The target is a PLAT domain-containing protein from Chloroflexota bacteria.

Target sequence: MSIIEWEDKLVKQNTYTIWIRTGDDALAGTDSNVFIQLFGTTGKTESIHLPARDIFSFEAGGTDQYVLEVPDIGDLTRCCIGHDDSEGDSGWYVVDVRIADDETDREWLFTFNQWIGKAESGKLFACVDLSH

The site is a patch of β-strands edged by loops. The strands present hydrophobic residues such as Phe35, Cys80 and Phe125, while the loops include an acidic stretch from Asp84 to Asp89 and a segment carrying Lys123 and Leu124. The starting design, a helical minibinder of 71 residues, met this site mainly with its third and fourth helices.

Starting binder sequence: MSIEERFEELIEKYRDNPEMKALLLELLQGDEKVAESYLSLLESSDVDSDDEEFFMTTIFKSALERLKASQ

Computed backbone of the complex, before any changes:
């Protein structure tokens, strides 16, 4: 086993709790597959599929919570979120994504306030950078 | 511009992204109405960085896998 393989297995993990708020409009929700990617001062996560937990996942007016175990990427700087339009929805309105570092009480708020995948020219994702 | 010409432009745009090119070719072989829908989304997407391109490629791959499973 090489030193590189040992170090990969020992990469420090961190636990984030994530809350994703969907808008209140009756058509705001999505049944499509949702993906998130987090960026920090020292690295970034892979693209992460957020599987629906039940028929209420990502419903209009709802908040969906996920606990992610990922490599430590320092302080968060950008959040990208999107969906694959697999159910042919009218789009997904994302209000914000709140993220807490479970070990340090640090929290970040990524405010989107936009439709994702709505209309002919809509993107299937959006990215928000934190102001500094 | 024909649907084939639009695909050729996207394949050239993503010439350094083998996964995206493979996905585009796969989409072209499928249902034309579905191909048109995703083609329009890709044409209208502004990708400002390699990180955004990677994320978009992941989403597009998921979409195609779902299309294949629904047949």

Every structure and every effect on binding described here came from computation, not from an experiment.

## Mutant 1

The model said Tyr38→Met + Ser45→Thr strengthened the interface. In helix 3, binder Tyr38 had only grazed target Asp84 and Asp85, and methionine made no lasting contact. In the following loop, Ser45 had brushed target Lys123, whereas threonine packed against target Phe125. Its extra methyl group plausibly suited the aromatic ring, though neither mutation was tested alone. Both were carried forward.

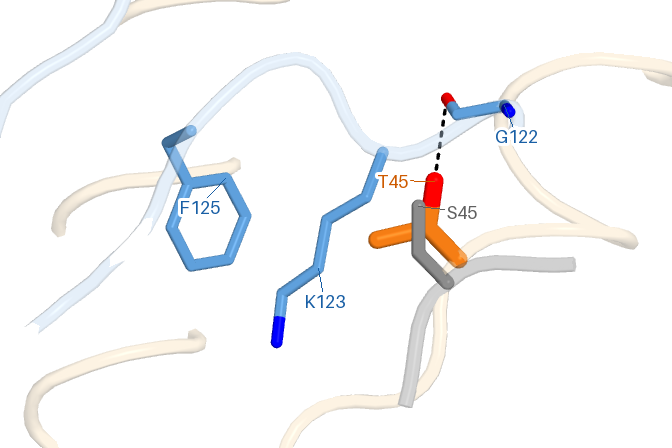
Ser45→Thr near target Gly122, Lys123 and Phe125, with the old side chain in gray, the new one in orange and target residues in blue. Here and below, any dashes link polar atoms that lie close in one sampled model; the text follows the consensus of the predictions, so the two can differ.

## Mutant 2

Once Leu42→Ile + Thr58→Val was introduced, predicted binding became far weaker, and the model could not place the binder reliably. Binder Leu42 had made no stable contact, while Thr58, in helix 4, had lain against target Phe35 and hydrogen-bonded to target Ser47. Valine lacks the hydroxyl for that bond, but without a trustworthy structure the cause remained open. The pair was discarded.

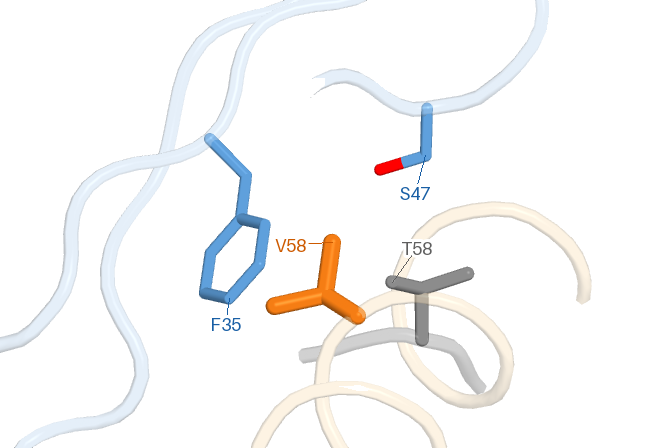
Thr58→Val beside target Phe35 and Ser47.

## Mutant 3

Applied to the best design so far, Glu52→Trp + Thr58→Tyr + Ala63→Gln + Arg66→Tyr strongly disfavored predicted binding, leaving no dependable complex. Binder Glu52 had formed a salt bridge with target Lys123 and touched Phe125 and Cys127, while binder Ala63 and Arg66 had rested on target Asp84 and Ser86. Removing charges while adding bulky rings along helix 4 may have spoiled its fit.

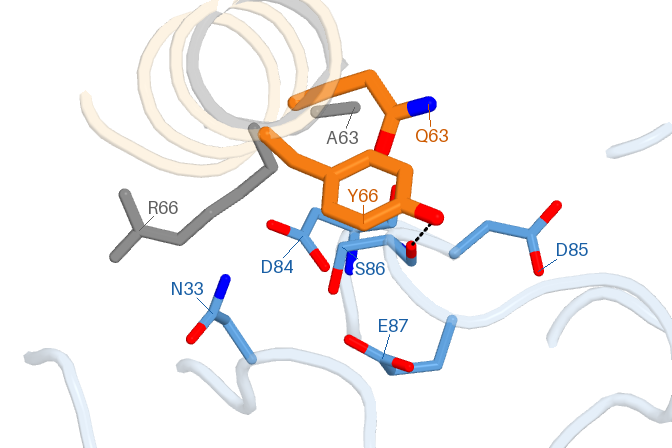
Arg66→Tyr and Ala63→Gln near target Asn33, Asp84, Ser86 and Glu87.

## Mutant 4

For the Leu41→Phe + Ser49→Val + Asp51→Ala + Ala63→Leu variant, computed binding strength shrank sharply, and no convincing pose emerged. Binder Leu41 had packed against target Leu124, and Ser49 had only skimmed target Arg78. Binder Asp51 had touched target Phe39 and paired with Lys44, a salt bridge alanine cannot make. That loss, or crowding at positions 41 and 63, could have been responsible.

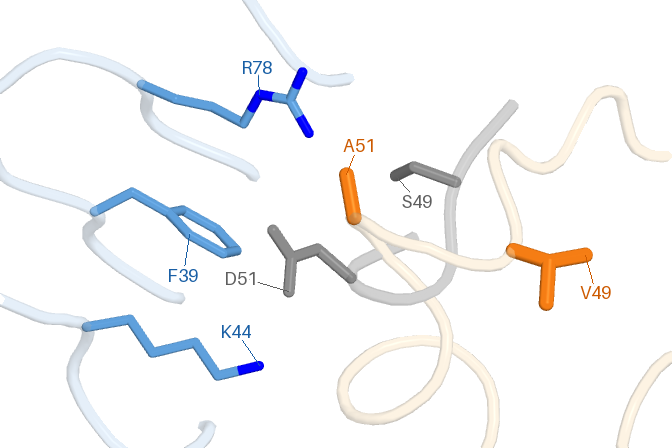
Asp51→Ala and Ser49→Val near target Phe39, Lys44 and Arg78.

## Mutant 5

I'd call Met38→Tyr + Leu42→Ile a predicted loser for binding. Neither binder position held a stable contact before or after, and binder Thr45 even gained packing against target Lys123, so the contacts did not explain the decline. Mutant 1 remained the best design so far.

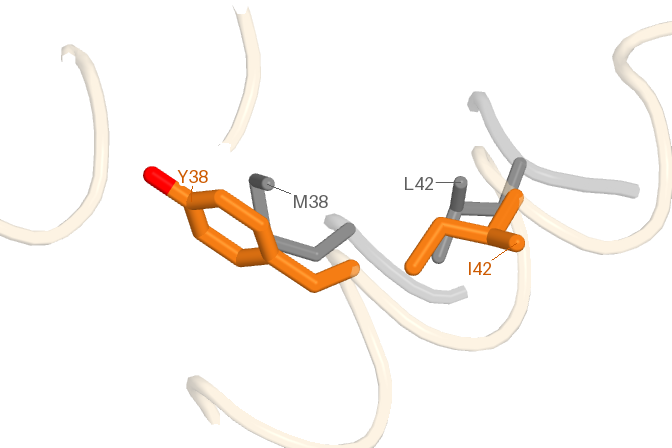
Met38→Tyr and Leu42→Ile, with no target residue close enough to be drawn.

## Mutant 6

After Phe54→Ile + Phe55→Trp, the binder was expected to hold the target more loosely. Binder Phe54 had been marginal, and isoleucine lost touch altogether. Phe55, however, had sat amid target Phe35, Ile36, Gln37, Cys80, Ile81 and Phe125. Tryptophan kept that seat and hydrogen-bonded to Gln37, but binder Asp46 lost its backbone hydrogen bond to target Lys123, Asp51 left target Phe39, and Glu52 left target Cys127. The larger ring may have nudged its neighbours away. Neither mutation was kept.

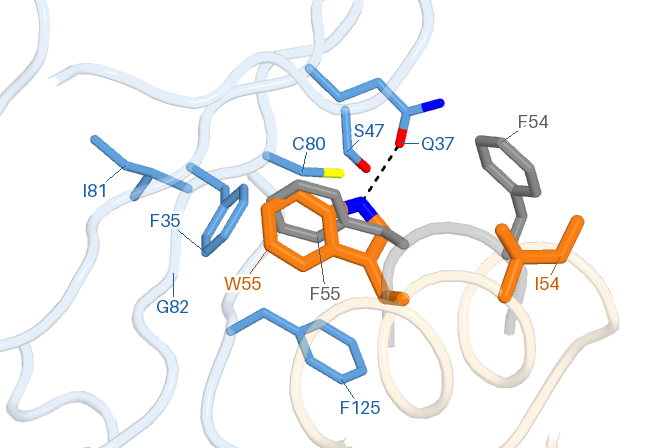
Phe55→Trp and Phe54→Ile near target Phe35, Gln37, Cys80 and Phe125.

## Mutant 7

According to the model, Ser37→Lys + Met38→Tyr + Phe54→Lys + Arg66→Lys strengthened the interface. Where serine had made no lasting contact, binder Lys37 formed a salt bridge with target Asp85 and hydrogen-bonded to the backbone of Asp85 and Gly88. The restored Tyr38 now hydrogen-bonded to the backbone of target Asp84 and Asp85, which it had not done in mutant 5. Binder Lys54 paired with target Glu46, and Lys66 with target Glu87.

Elsewhere, binder Thr45 gained a hydrogen bond to the backbone of target Leu124, Thr58 lost its bond to target Ser47, and Glu52 traded target Lys123 for Arg78. Matching lysines to acidic residues probably outweighed the losses, and all four mutations were carried forward.

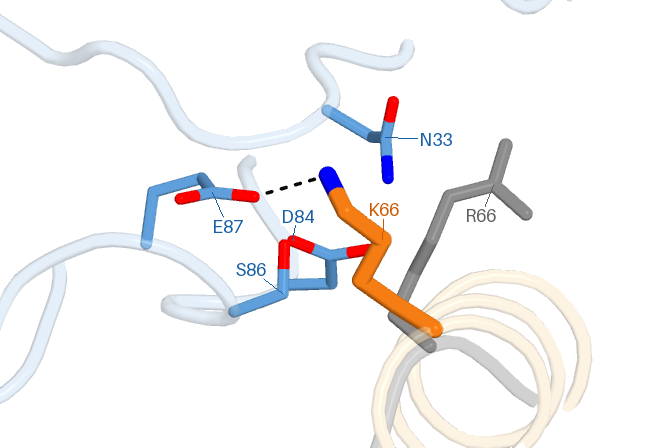
Arg66→Lys near target Asn33, Asp84, Ser86 and Glu87.

## Mutant 8

With Asp51→Glu + Ala63→Tyr introduced, predicted binding was neither tighter nor weaker. Binder Glu51 preserved the contact with target Phe39 and the salt bridge to Lys44. Tyr63 spread across target Asp84, Asp85 and Ser86, but binder Lys37 and Tyr38 lost their bonds to Asp85. Gains and losses may have cancelled, and mutant 7 stayed in place.

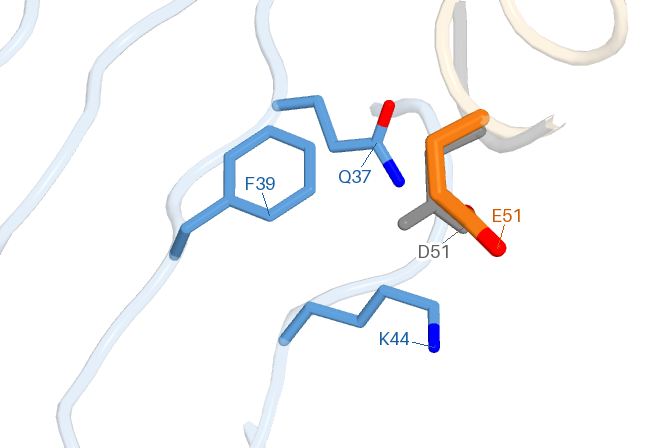
Asp51→Glu beside target Gln37, Phe39 and Lys44.

## Mutant 9

Applied to the best design so far, Ser44→Asn + Glu52→Phe + Lys54→Arg + Ala63→Leu was heavily unfavorable for modelled binding, and the binder's position became uncertain. Binder Ser44 had rested on target Gly122, and Lys54 had paired with target Glu46. Arginine keeps that positive charge, whereas phenylalanine cannot replace the salt bridge from binder Glu52 to target Arg78. Position 52 was thus a suspect, although Ala63→Leu had also appeared in mutant 4.

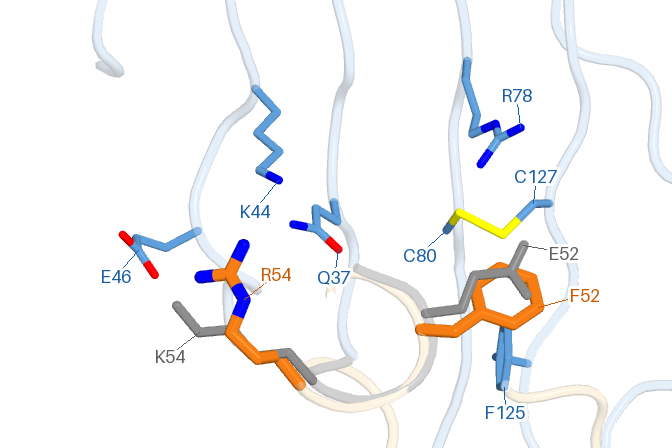
Glu52→Phe and Lys54→Arg near target Glu46, Arg78, Phe125 and Cys127.

## Mutant 10

For the Tyr38→Leu + Leu41→Gln + Thr45→Asn + Glu52→Asp variant, predicted binding strength fell. Binder Leu38 could not reproduce tyrosine's hydrogen bonds, and polar Gln41 gave up leucine's packing against target Gly117, Gly122 and Leu124. Asn45 kept the bond to the target Leu124 backbone but moved from Phe125 to Lys123. The shorter Asp52 still paired with target Arg78 but no longer reached Cys127. Several small losses probably added up, and the mutant was set aside.

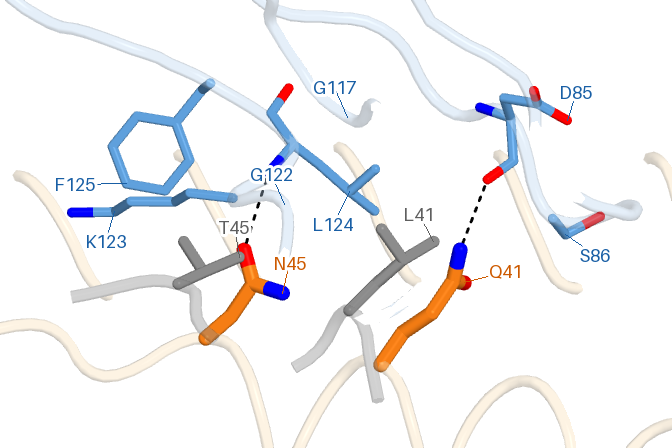
Leu41→Gln and Thr45→Asn near target Gly117, Gly122, Leu124 and Phe125.

## Mutant 11

I'd call Lys37→Asn + Asp51→Ser + Glu52→Tyr + Lys54→Asn a heavy loser in the predictions, with no credible binding pose. These binder residues had formed salt bridges with target Asp85, Lys44, Arg78 and Glu46, respectively, and every replacement was uncharged. The result suggested that charge pairing mattered collectively, without showing which pair mattered most.

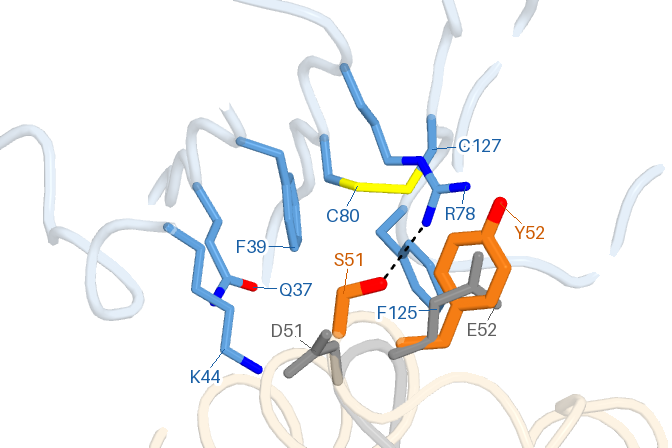
Asp51→Ser and Glu52→Tyr near target Phe39, Lys44, Arg78 and Phe125.

## Mutant 12

After Lys33→Glu + Lys37→Ser + Thr45→Ser + Lys66→Arg, the modelled binder held on far more loosely than the best design so far. Binder Ser37 lost all of lysine's contacts with the acidic loop, and Ser45 shifted from target Phe125 to Lys123. Arg66 kept the salt bridge to target Glu87 and added a hydrogen bond to target Asn33, while binder position 33 stayed out of contact. The losses at 37 and 45 seemed the likeliest causes.

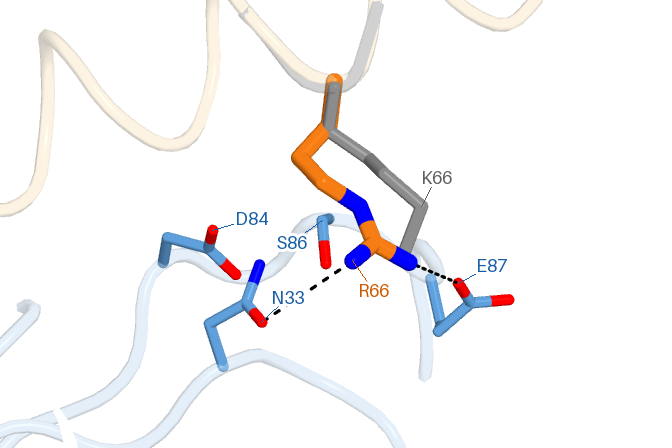
Lys66→Arg near target Asn33, Asp84, Ser86 and Glu87.

## Mutant 13

The model said Ser44→Gly + Asp46→Glu + Asp48→Lys + Thr58→Val strengthened the interface. The contacts explained little: binder Gly44 only brushed the target, binder position 46 still grazed target Phe125, and position 48 stayed clear. Binder Leu41 gained packing against target Lys123, while Lys54 lost its salt bridge.

Val58 packed against target Phe35 and Ser47 as threonine had. Unlike in mutant 2, there was no longer a hydrogen bond to lose, which may explain why valine was tolerated, although the accompanying mutations also differed. All four were carried forward.

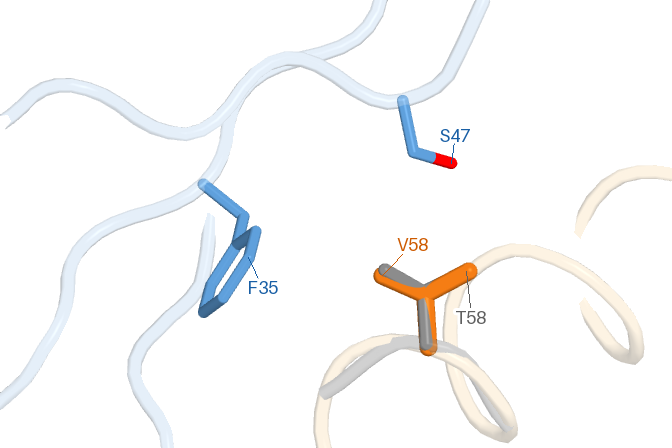
Thr58→Val beside target Phe35 and Ser47.

## Mutant 14

Once Ser40→Glu + Met56→Leu was introduced, the design became a tighter binder in the model. Binder position 40 remained at the fringe, near target Ala119 and Gly122. Met56 had packed against target Phe125, and leucine reached Leu124 as well, although binder Leu42 lost contact with that residue. A branched side chain may have fitted this hydrophobic pair better, but its effect was not isolated. Both mutations were kept.

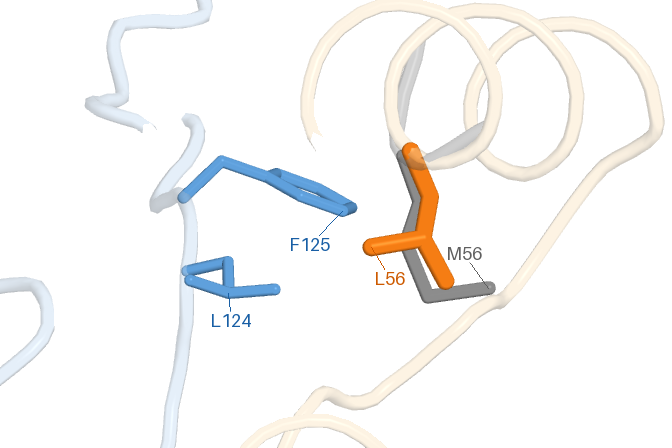
Met56→Leu beside target Leu124 and Phe125.

## Mutant 15

Applied to the best design so far, Lys37→Arg + Glu52→Gln + Phe55→Lys + Val58→Ala strongly disfavored computed binding, and no reliable complex was found. Arginine retained the charge that had paired binder Lys37 with target Asp85 and Asp89, but Gln52 could not form a salt bridge with target Arg78. Lys55 would put a charge on the hydrophobic strand surface, and Ala58 would cover less of target Phe35. Any of these could have contributed.

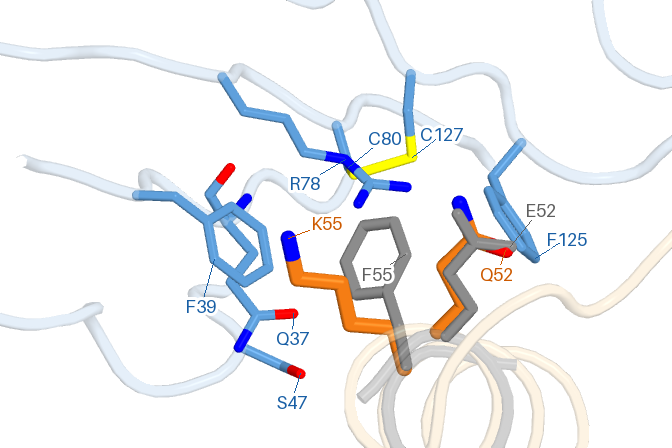
Phe55→Lys and Glu52→Gln, laid onto the earlier design's pose, near target Gln37, Arg78, Cys80 and Phe125.

## Mutant 16

For the Ile3→Val + Lys68→Arg variant, predicted binding strength persisted. Neither binder position, in helix 1 and helix 4 respectively, engaged the target before or after these conservative swaps. Binder Lys37 lost its packing against target Asp85 at no evident cost, and the mutations were not adopted.

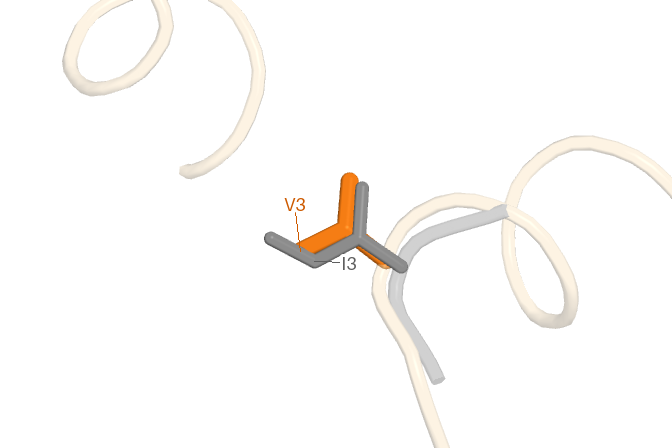
Ile3→Val, with no target residue close enough to be drawn.

## Mutant 17

I'd call Glu52→Ile + Leu56→Glu + Ile59→Thr + Lys66→Glu a severe loser for predicted binding, with no trustworthy placement. Binder Leu56 and Ile59 had covered target Leu124 and Phe125, with Ile59 also reaching Phe35, and polar replacements would suit that surface poorly. Ile52 could not pair with target Arg78, and Glu66 would face the like charge of target Glu87. Packing and charge pairing probably both suffered.

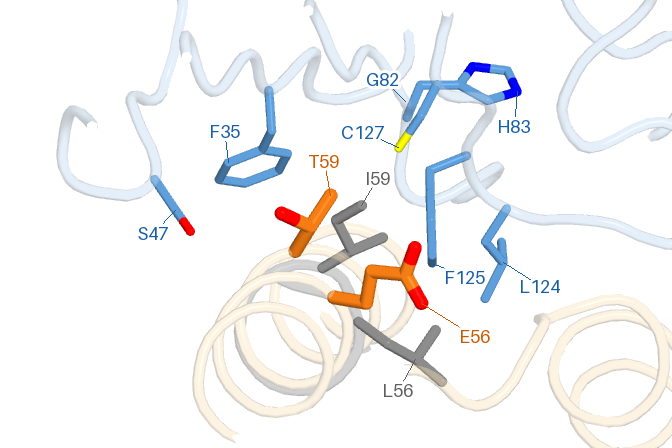
Ile59→Thr and Leu56→Glu, laid onto the earlier design's pose, near target Phe35, Gly82, Leu124 and Phe125.

## What the target wants

The best design overall was mutant 14, which built on mutants 1, 7 and 13. It was predicted to bind far better than the starting design, with a confidently modelled interface.

Final binder sequence: MSIEERFEELIEKYRDNPEMKALLLELLQGDEKVAEKYLELLEGTEVKSDDEEKFLTVIFKSALEKLKASQ

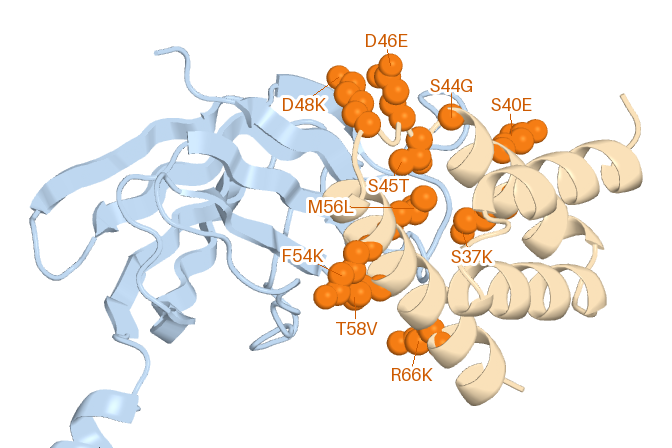
The whole final complex, with the target in pale blue, the binder in pale orange and the side chains that differ from the start as orange spheres.

Because mutations always came in groups, the preferences at single positions are inferences. The predictions favored a hydrophobic centre, with binder Phe55 on the strands around target Phe35 and Cys80, and Leu56, Val58 and Ile59 covering target Phe35, Leu124 and Phe125. Beside it, they favored binder Leu41 against target Leu124, and Thr45 touching Phe125 while hydrogen-bonding to the Leu124 backbone.

Around that centre, they favored complementary polar groups. Binder Lys37 and Lys66 met the charges of the target's acidic loop, while Tyr38 and Ser62 hydrogen-bonded to it. Acidic side chains suited binder positions 51 and 52, opposite target Lys44 and Arg78, with aspartate or glutamate at 51 and preferably glutamate at 52.

The predictions disfavored mutants that removed those charges, put polar or charged side chains in place of Leu41, Phe55, Leu56 or Ile59, or enlarged Phe55 to tryptophan. Extra bulk at binder position 63 never accompanied a predicted gain.